# Mutations in a nanobody designed against a PemK-like protein

The target was a bacterial PemK-like protein.

Target sequence: MKNAGDVVLMPFPFTNLESSKKRPVLLLRKLDNSHDDWLVCMISSQLRQLDPDLDWVLSDSDPEFNNSGLKTSSVFRLSRIAVLDGSLLIGKLGEIPENQLSSLRHRIAD

Starting nanobody, numbered sequentially along the chain: DVQLQASGGGSVQAGGSLRLSCVASQNILTFLSMGWYRQVPGSQRERVALIADDIIKYAGSVEGRFTISRDNAKNSIYLQMNNLKPEDSAVYYCRAAGSRIYWGQGTQVTVSS

Folding the sequences together gives this model.
Amino acid sequence: MKNAGDVVLMPFPFTNLESSKKRPVLLLRKLDNSHDDWLVCMISSQLRQLDPDLDWVLSDSDPEFNNSGLKTSSVFRLSRIAVLDGSLLIGKLGEIPENQLSSLRHRIAD
Amino acid sequence: DVQLQASGGGSVQAGGSLRLSCVASQNILTFLSMGWYRQVPGSQRERVALIADDIIKYAGSVEGRFTISRDNAKNSIYLQMNNLKPEDSAVYYCRAAGSRIYWGQGTQVTVSS
Repeated sequence: MKNAGDVVLMPFPFTNLESSKKRPVLLLRKLDNSHDDWLVCMISSQLRQLDPDLDWVLSDSDPEFNNSGLKTSSVFRLSRIAVLDGSLLIGKLGEIPENQLSSLRHRIAD
Repeated sequence: DVQLQASGGGSVQAGGSLRLSCVASQNILTFLSMGWYRQVPGSQRERVALIADDIIKYAGSVEGRFTISRDNAKNSIYLQMNNLKPEDSAVYYCRAAGSRIYWGQGTQVTVSS
């Protein structure tokens, strides 16, 4: 079962052969259509290319980190949202708290 | 703006074959997924086939009969439809998904018994 706020693995085909890797994404919300389409944002452990106005850093020292299922400090790239078919979900890693999810969804509405 | 041009529809007898094509106005590697959907009057569009990188998925009703493929050099996806049945009659739409969803205009497929 997929829920908004879940941190999940999905395929991410942005680059050539090396980009067929599985990537963590945050499920932001299910689209209001008859399909299993989800608005997602990418999650990366590469903290350098951070967008300071939109992206959110979850530090491995933050209390909510343990439930996220992530292995290291990560950036949630709200500057790089996309629509993904939920049938491509490989597995659930964890989740973020509802209050944090609400905060992130508010950022992308602005 | 992204444009998707679908073609290849038509009328065919049951058991026949058709090949649909969809040409995108931009490099299809910039999309996260592409696919084919179909709609009969009075129903919602249903997914028939999906391609995302190496992953291909089909609706159960068409698996083994339909094949989705991609040609990156031509910015195109295709749907080879074999052993067509009257229940395959519908308007077929090409879809691409990236930062948002893009739809083609649709192409009619009519299968007569």

All structures and binding outcomes described here were computational predictions, unsupported by any experimental measurement of affinity.

## 1. S99G and R100Y

The CDR3 mutations S99G and R100Y were together predicted to impair binding. Binder S99 had lightly contacted target I81, A82 and V83, and R100 had grazed V83. The glycine lost the V83 contact, and the tyrosine found no consistent partner. Added loop flexibility may have contributed, but the two effects could not be separated. The starting design remained the running best.

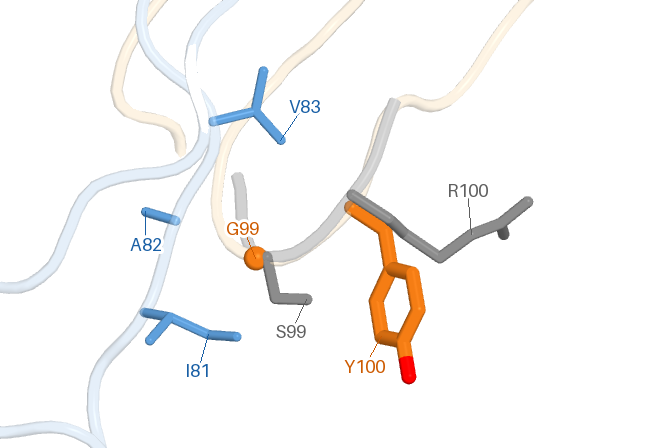
S99G and R100Y near target I81, A82 and V83, with old side chains in gray, new ones in orange and target residues in blue. The close-ups each come from a single predicted structure, whose polar contacts are dashed; a bond that most other predictions lack is treated as absent in the text.

## 2. A52M

A52M, in CDR2, was predicted to destabilize the complex severely. The binder's alanine had rested against L88, in a target helix, whereas the methionine variant could not be placed reliably on the target. Methionine is also hydrophobic but much longer, which suggested that room here was limited. The mutation was discarded.

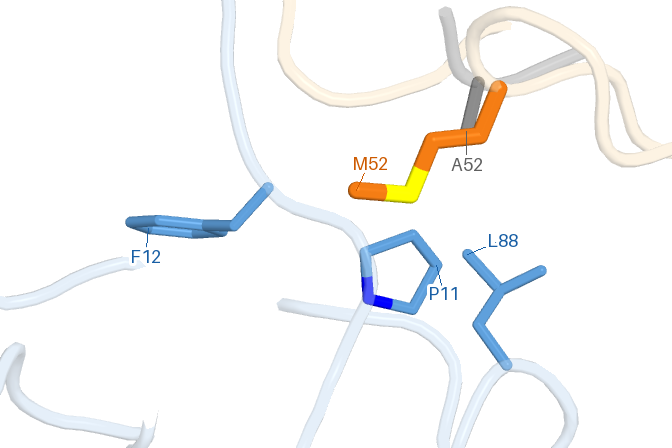
A52M with target P11, F12 and L88.

## 3. K57M

Replacing CDR2 K57 with methionine (K57M) was expected to reduce affinity sharply. The binder's lysine had lain against target S87, and without it no dependable binding mode emerged. Methionine keeps much of lysine's length and flexibility but lacks the charged amine, so a nonpolar chain alone appeared insufficient beside this polar residue. Lysine was retained.

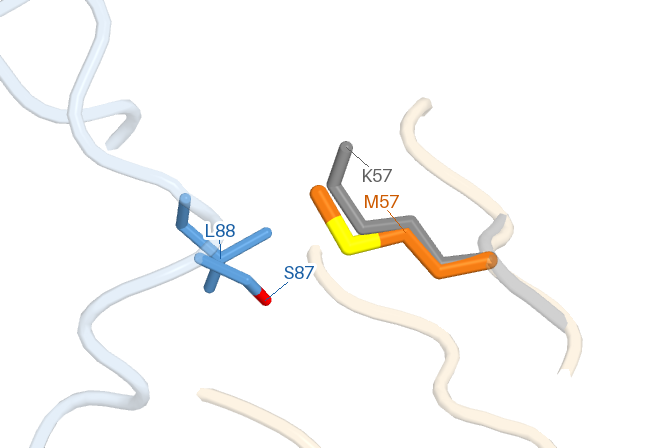
K57M laid onto the earlier design's pose, beside target S87 and L88.

## 4. K57F

A large impairment of binding was predicted for K57F. The binder again gave up its lysine next to target S87, and its position on the target became uncertain. Phenylalanine is rigid and bulky, but the shared result with methionine pointed more toward loss of the lysine than toward the ring itself. The running best was unchanged.

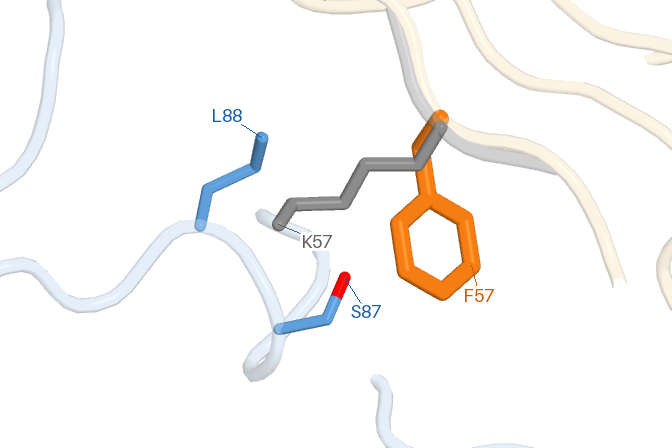
K57F superimposed on the earlier design's pose, with target S87 and L88.

## 5. L50P

L50P, in CDR2, was predicted to destabilize the complex. Binder L50 had contacted target D85 and L88, while proline reached only L88. Nearby, binder R47 lost its hydrogen bond to target S87, and binder D53 lost contact with target P13. Binder Y37 gained a hydrogen bond to target D85, and binder A52 met target P11, but these gains apparently did not compensate. Proline's shorter reach and constrained backbone may have shifted the fit, and leucine was kept.

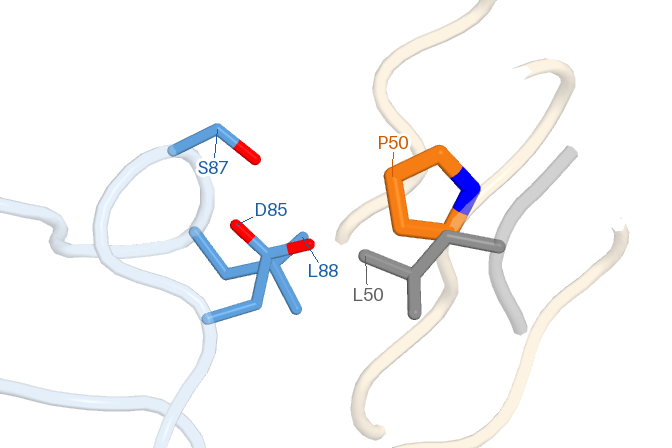
L50P alongside target D85, S87 and L88.

## 6. D54N and R95N

Combining D54N in CDR2 with R95N in CDR3 was expected to reduce affinity greatly. Binder D54 had only brushed target S20, whereas R95 had formed a salt bridge with target D37. The variant yielded no trustworthy arrangement of the two chains. Short, neutral asparagine cannot form that bridge, making R95N the likelier cause, although it was not tested alone. Neither mutation was kept.

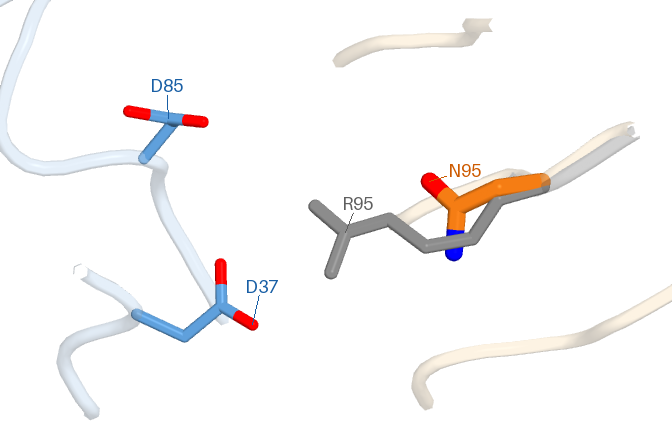
R95N laid onto the earlier design's pose, near target D37 and D85.

## 7. I55Y and A97V

I55Y in CDR2 and A97V in CDR3 were jointly predicted to impair binding severely. Binder I55 had made hydrophobic contacts with target P11 and L88, and A97 had sat at the edge of target V83. No reliable complex was obtained afterward. Both replacements added bulk, so crowding at either site was plausible. The starting design still stood as the running best.

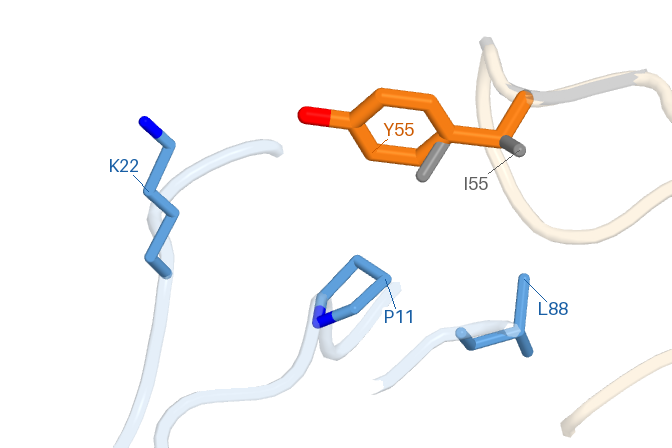
I55Y superimposed on the earlier design's pose, with target P11, K22 and L88.

## 8. L32F and I101E

Strong destabilization of the complex was predicted for L32F in CDR1 with I101E in CDR3. Binder L32 had nestled against target F12, A82 and L84, and I101 against target V83. The variant's contacts could not be assigned with confidence. The ring may have crowded a leucine-sized site, or glutamate may have been unwelcome beside nonpolar V83 and acidic D37 of the target. Both mutations were dropped.

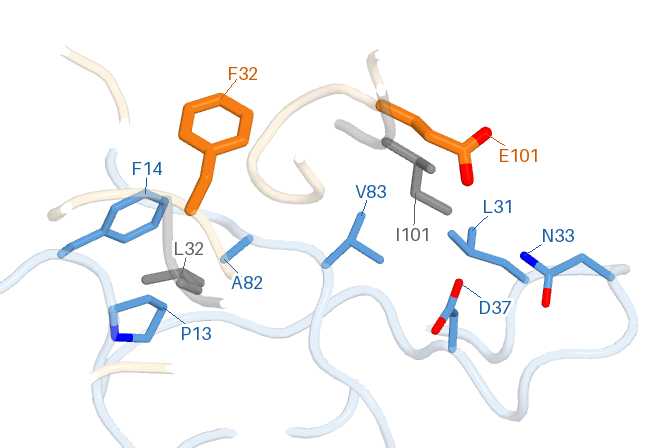
L32F and I101E among target P13, F14, D37, A82 and V83.

## 9. L29M and G98Y

L29M in CDR1 and G98Y in CDR3 were together predicted to improve binding. Binder L29 had grazed target P13 and F14, and methionine retained only the light F14 contact. Binder Y98 preserved the glycine's backbone-to-backbone hydrogen bond with target V83 and added contact with target A82. That extra nonpolar contact offered one explanation, but neither mutation was isolated. The double mutant became the running best.

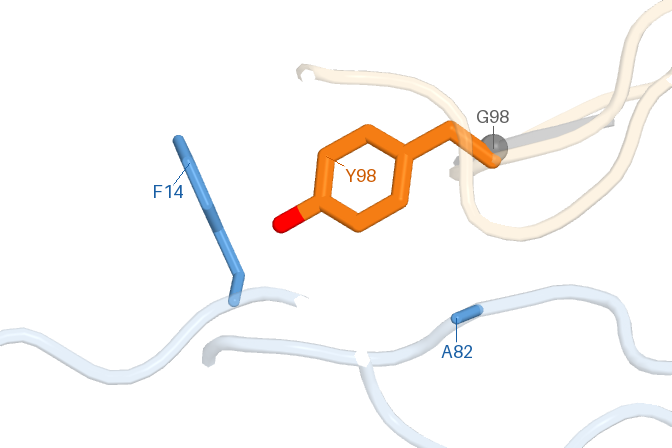
G98Y near target F14 and A82.

## 10. L32Y and L50I

The pair L32Y and L50I was expected to reduce affinity substantially. In the running best, binder L32 contacted target F12, P13 and L84, and tyrosine extended this to F14, M42 and A82. Binder I50 kept the leucine's contact with target D85 but lost L88. A broader footprint thus did not ensure a better prediction, perhaps because the ring fitted poorly or the L88 contact mattered more. Both leucines were retained.

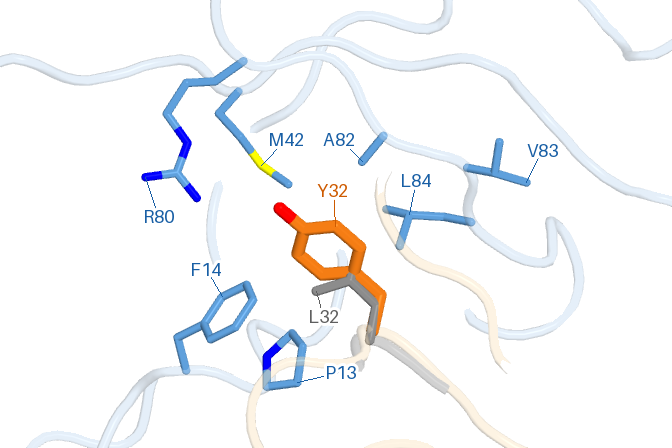
L32Y amid target P13, F14, M42, A82 and L84.

## 11. K57T

K57T was predicted to destabilize the complex markedly. With threonine replacing the binder lysine that had adjoined target S87, the binding mode became unresolved. A small polar residue had now fared as poorly as methionine and phenylalanine. Lysine's positive charge, possibly together with its reach, therefore seemed important, although no salt bridge was seen to explain this. The running best was unchanged.

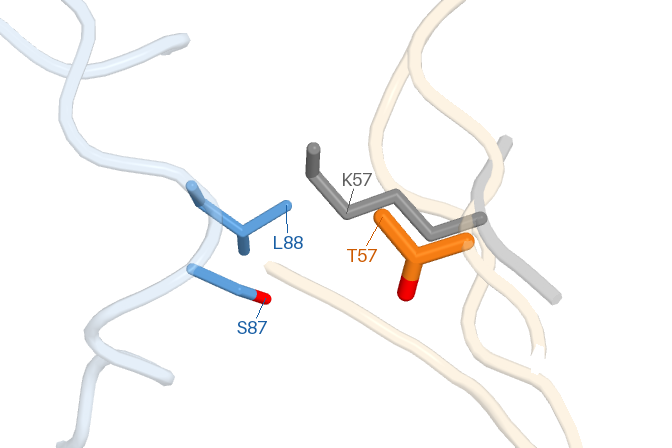
K57T beside target S87 and L88.

## 12. D53S

The single CDR2 mutation D53S was expected to enhance affinity. Binder D53 had pressed against P13 in a target loop, whereas serine touched it only lightly, and binder Q44 lost its hydrogen bond to target S34. These contacts did not account for the gain. One possibility was that a small, neutral residue was easier to accommodate than a carboxylate beside nonpolar proline. D53S joined L29M and G98Y in the running best.

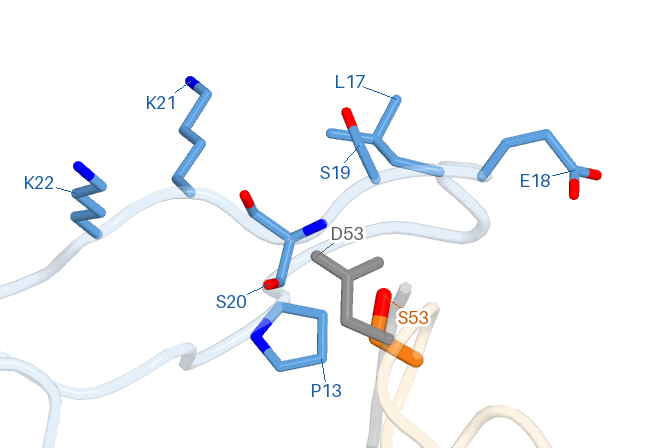
D53S next to target P13 and the stretch from L17 to K22.

## 13. A52V and S99V

Binding was predicted to be impaired by A52V with S99V. Binder V52 kept the alanine's contact with target L88 and added P13, while V99 settled against target I81 in place of serine's light contacts with I81, A82 and V83. Binder K57 reached target L88, but binder L50 and I55 both lost it. As with A52M, extra bulk at position 52 may have disturbed the fit around L88, although S99V could also have contributed. Neither valine was kept.

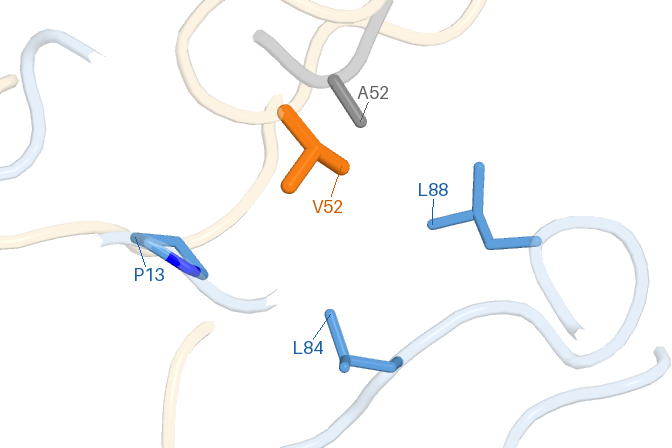
A52V with target P13, L84 and L88.

## 14. L32I

L32I was predicted to leave binding essentially unchanged. In the running best, binder L32 contacted target P13 and L84; isoleucine kept L84 and exchanged P13 for F14. This hydrophobic site appeared to accept either aliphatic residue, since the two differ in branching but not in size. With no advantage to the mutation, leucine stayed.

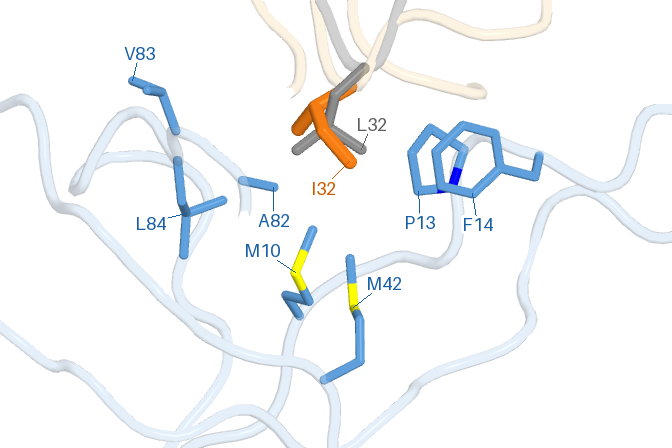
L32I surrounded by target P13, F14, M42, A82 and L84.

## 15. R95Y and Y98L

The CDR3 mutations R95Y and Y98L were predicted to destabilize the complex greatly. Binder R95 had supplied the salt bridge to target D37, and Y98 the backbone hydrogen bond to target V83. The variant could not be positioned convincingly. Leucine can in principle keep a backbone bond, whereas tyrosine cannot replace arginine's charge. As with R95N, suspicion fell on the lost bridge, without a single mutant to confirm it. Both mutations were discarded.

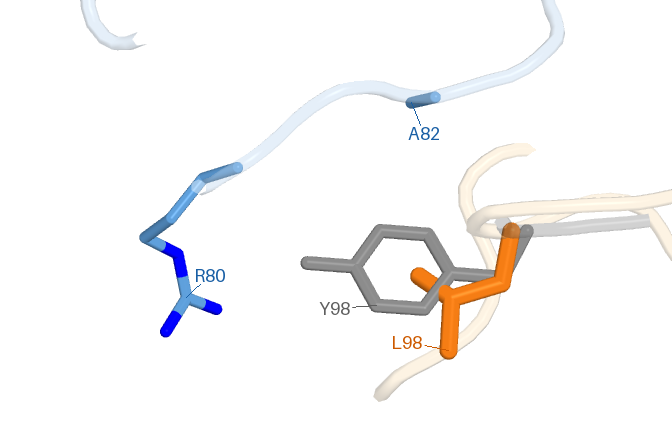
Y98L near target R80 and A82.

## 16. L32Y and I55D

A steep reduction in affinity was expected from L32Y combined with I55D. Binder L32 had contacted target P13 and L84, and I55 had covered target P11 and L88; the variant had no well-defined placement. Aspartate brought a charge to a hydrophobic contact, and tyrosine repeated the aromatic bulk of earlier unfavorable pairs at position 32. Either could have been responsible, and neither was carried forward.

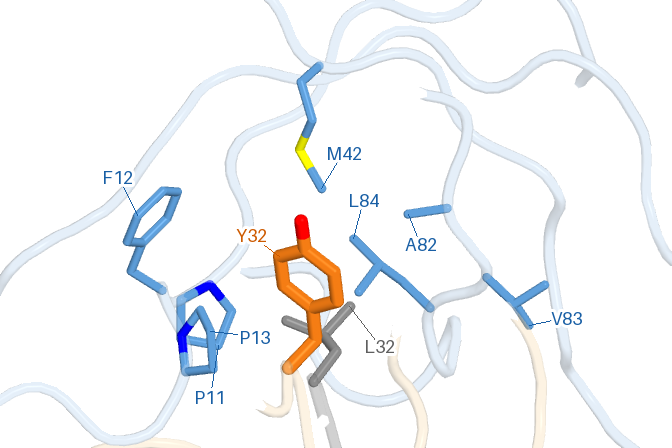
L32Y among target P11, F12, P13, M42, A82 and L84.

## 17. Y98G and S99D

Y98G and S99D, both in CDR3, were predicted to stabilize the complex. The restored binder glycine kept the backbone hydrogen bond to target V83, and D99 brushed target I81, A82 and V83 as serine had. Elsewhere, binder L32 gained contacts with target M42 and A82, and binder Q44 recovered its hydrogen bond to target S34. Removing the tyrosine may have let the binder seat more closely, but the aspartate's share was unknown. This candidate became the running best, retaining L29M and D53S.

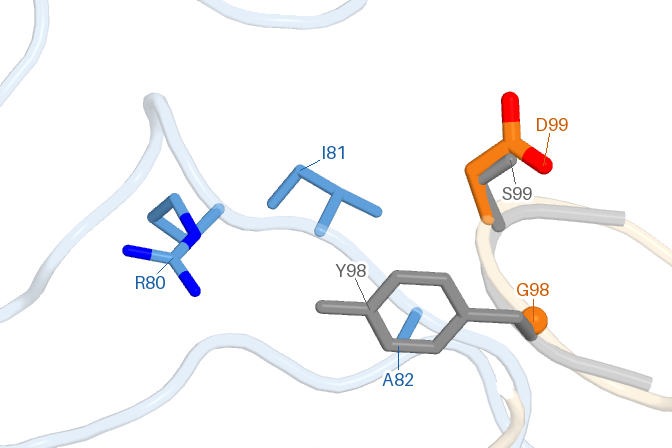
Y98G and S99D beside target R80, I81 and A82.

## 18. S33E and L50P

S33E in CDR1, together with L50P, was predicted to impair binding heavily. Binder S33 had only skimmed target L88, while L50 had lain against target D85 and L88. No credible bound arrangement was found for the variant. L50P had already been unfavorable alone in the starting design, and a larger, charged residue near L88 may have compounded the problem. The running best was retained.

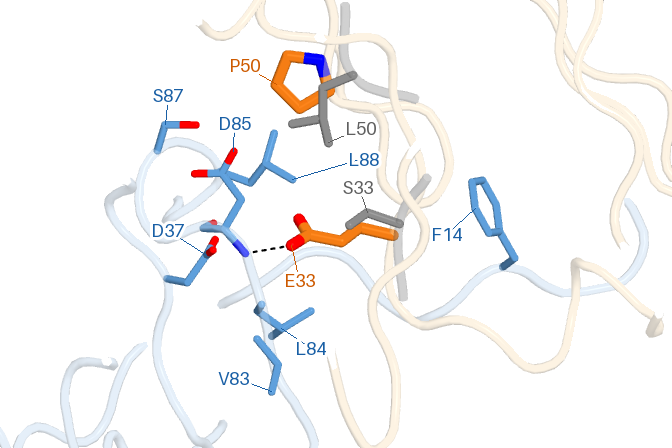
S33E and L50P with target V83, L84, D85, S87 and L88.

## 19. F31W and I101P

Pairing F31W in CDR1 with I101P in CDR3 was expected to reduce affinity drastically. Binder F31 had made glancing contacts with target P13 and F14, and I101 had rested against target D37 and V83. The variant's orientation on the target was uncertain. Tryptophan may have crowded the target loop, or proline may have distorted CDR3 while removing isoleucine's contacts. Neither mutation was adopted.

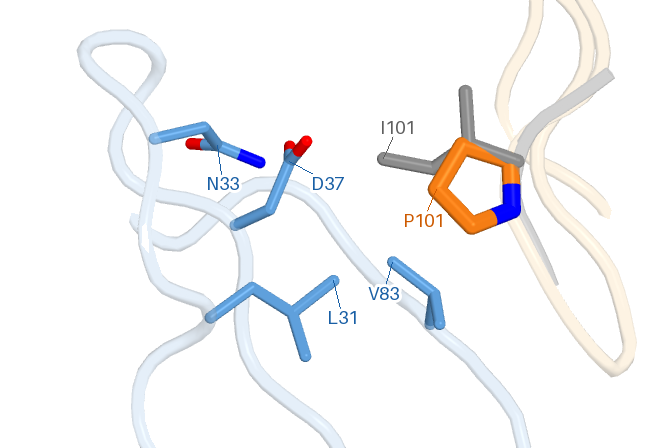
I101P near target L31, N33, D37 and V83.

## Final design and the target's preferences

Candidate 17 was the best overall, differing from the start by L29M, D53S and S99D. It was predicted to improve binding greatly over the starting design, and its interface was modelled with confidence.

Final sequence: DVQLQASGGGSVQAGGSLRLSCVASQNIMTFLSMGWYRQVPGSQRERVALIASDIIKYAGSVEGRFTISRDNAKNSIYLQMNNLKPEDSAVYYCRAAGDRIYWGQGTQVTVSS

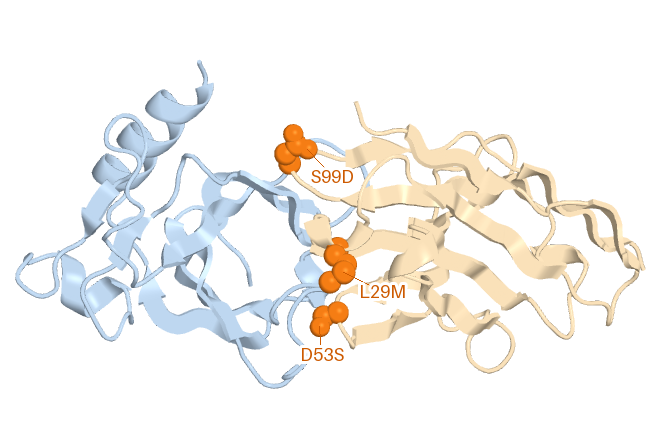
The final complex, with the target in pale blue, the binder in pale orange and side chains differing from the start as orange spheres.

The predictions favored medium-sized aliphatic side chains on the target's hydrophobic surface. Binder position 32 accepted leucine or isoleucine, with the final leucine contacting target P13, M42, A82 and L84. Binder L50, a small A52 and I55 gathered around target L88, and binder I101 lay against target D37 and V83.

The favored polar anchors were salt bridges from binder R95 to target D37 and from framework R47 to target D85. Binder R47 also hydrogen-bonded to target S87, beside which binder position 57 preferred lysine to every replacement tried. Binder G98 bonded to the target V83 backbone without needing a side chain, while framework Y37 and Q44 met target H35 and S34, respectively.

Along the target's P13 loop, the predictions favored a small, neutral residue at binder position 53, the only gain isolated by a single mutation. In the final model, binder S53 hydrogen-bonded to the target F12 backbone, binder D54 hydrogen-bonded to target S19, and binder M29 contacted target F14 and T15.

Single mutations argued against replacing binder K57, placing methionine at 52 or introducing proline at 50. Less certainly, because they came in pairs, the predictions also disfavored losing binder R95, placing aromatic rings at 32, and substituting charged, aromatic or proline residues for the isoleucines at 55 and 101.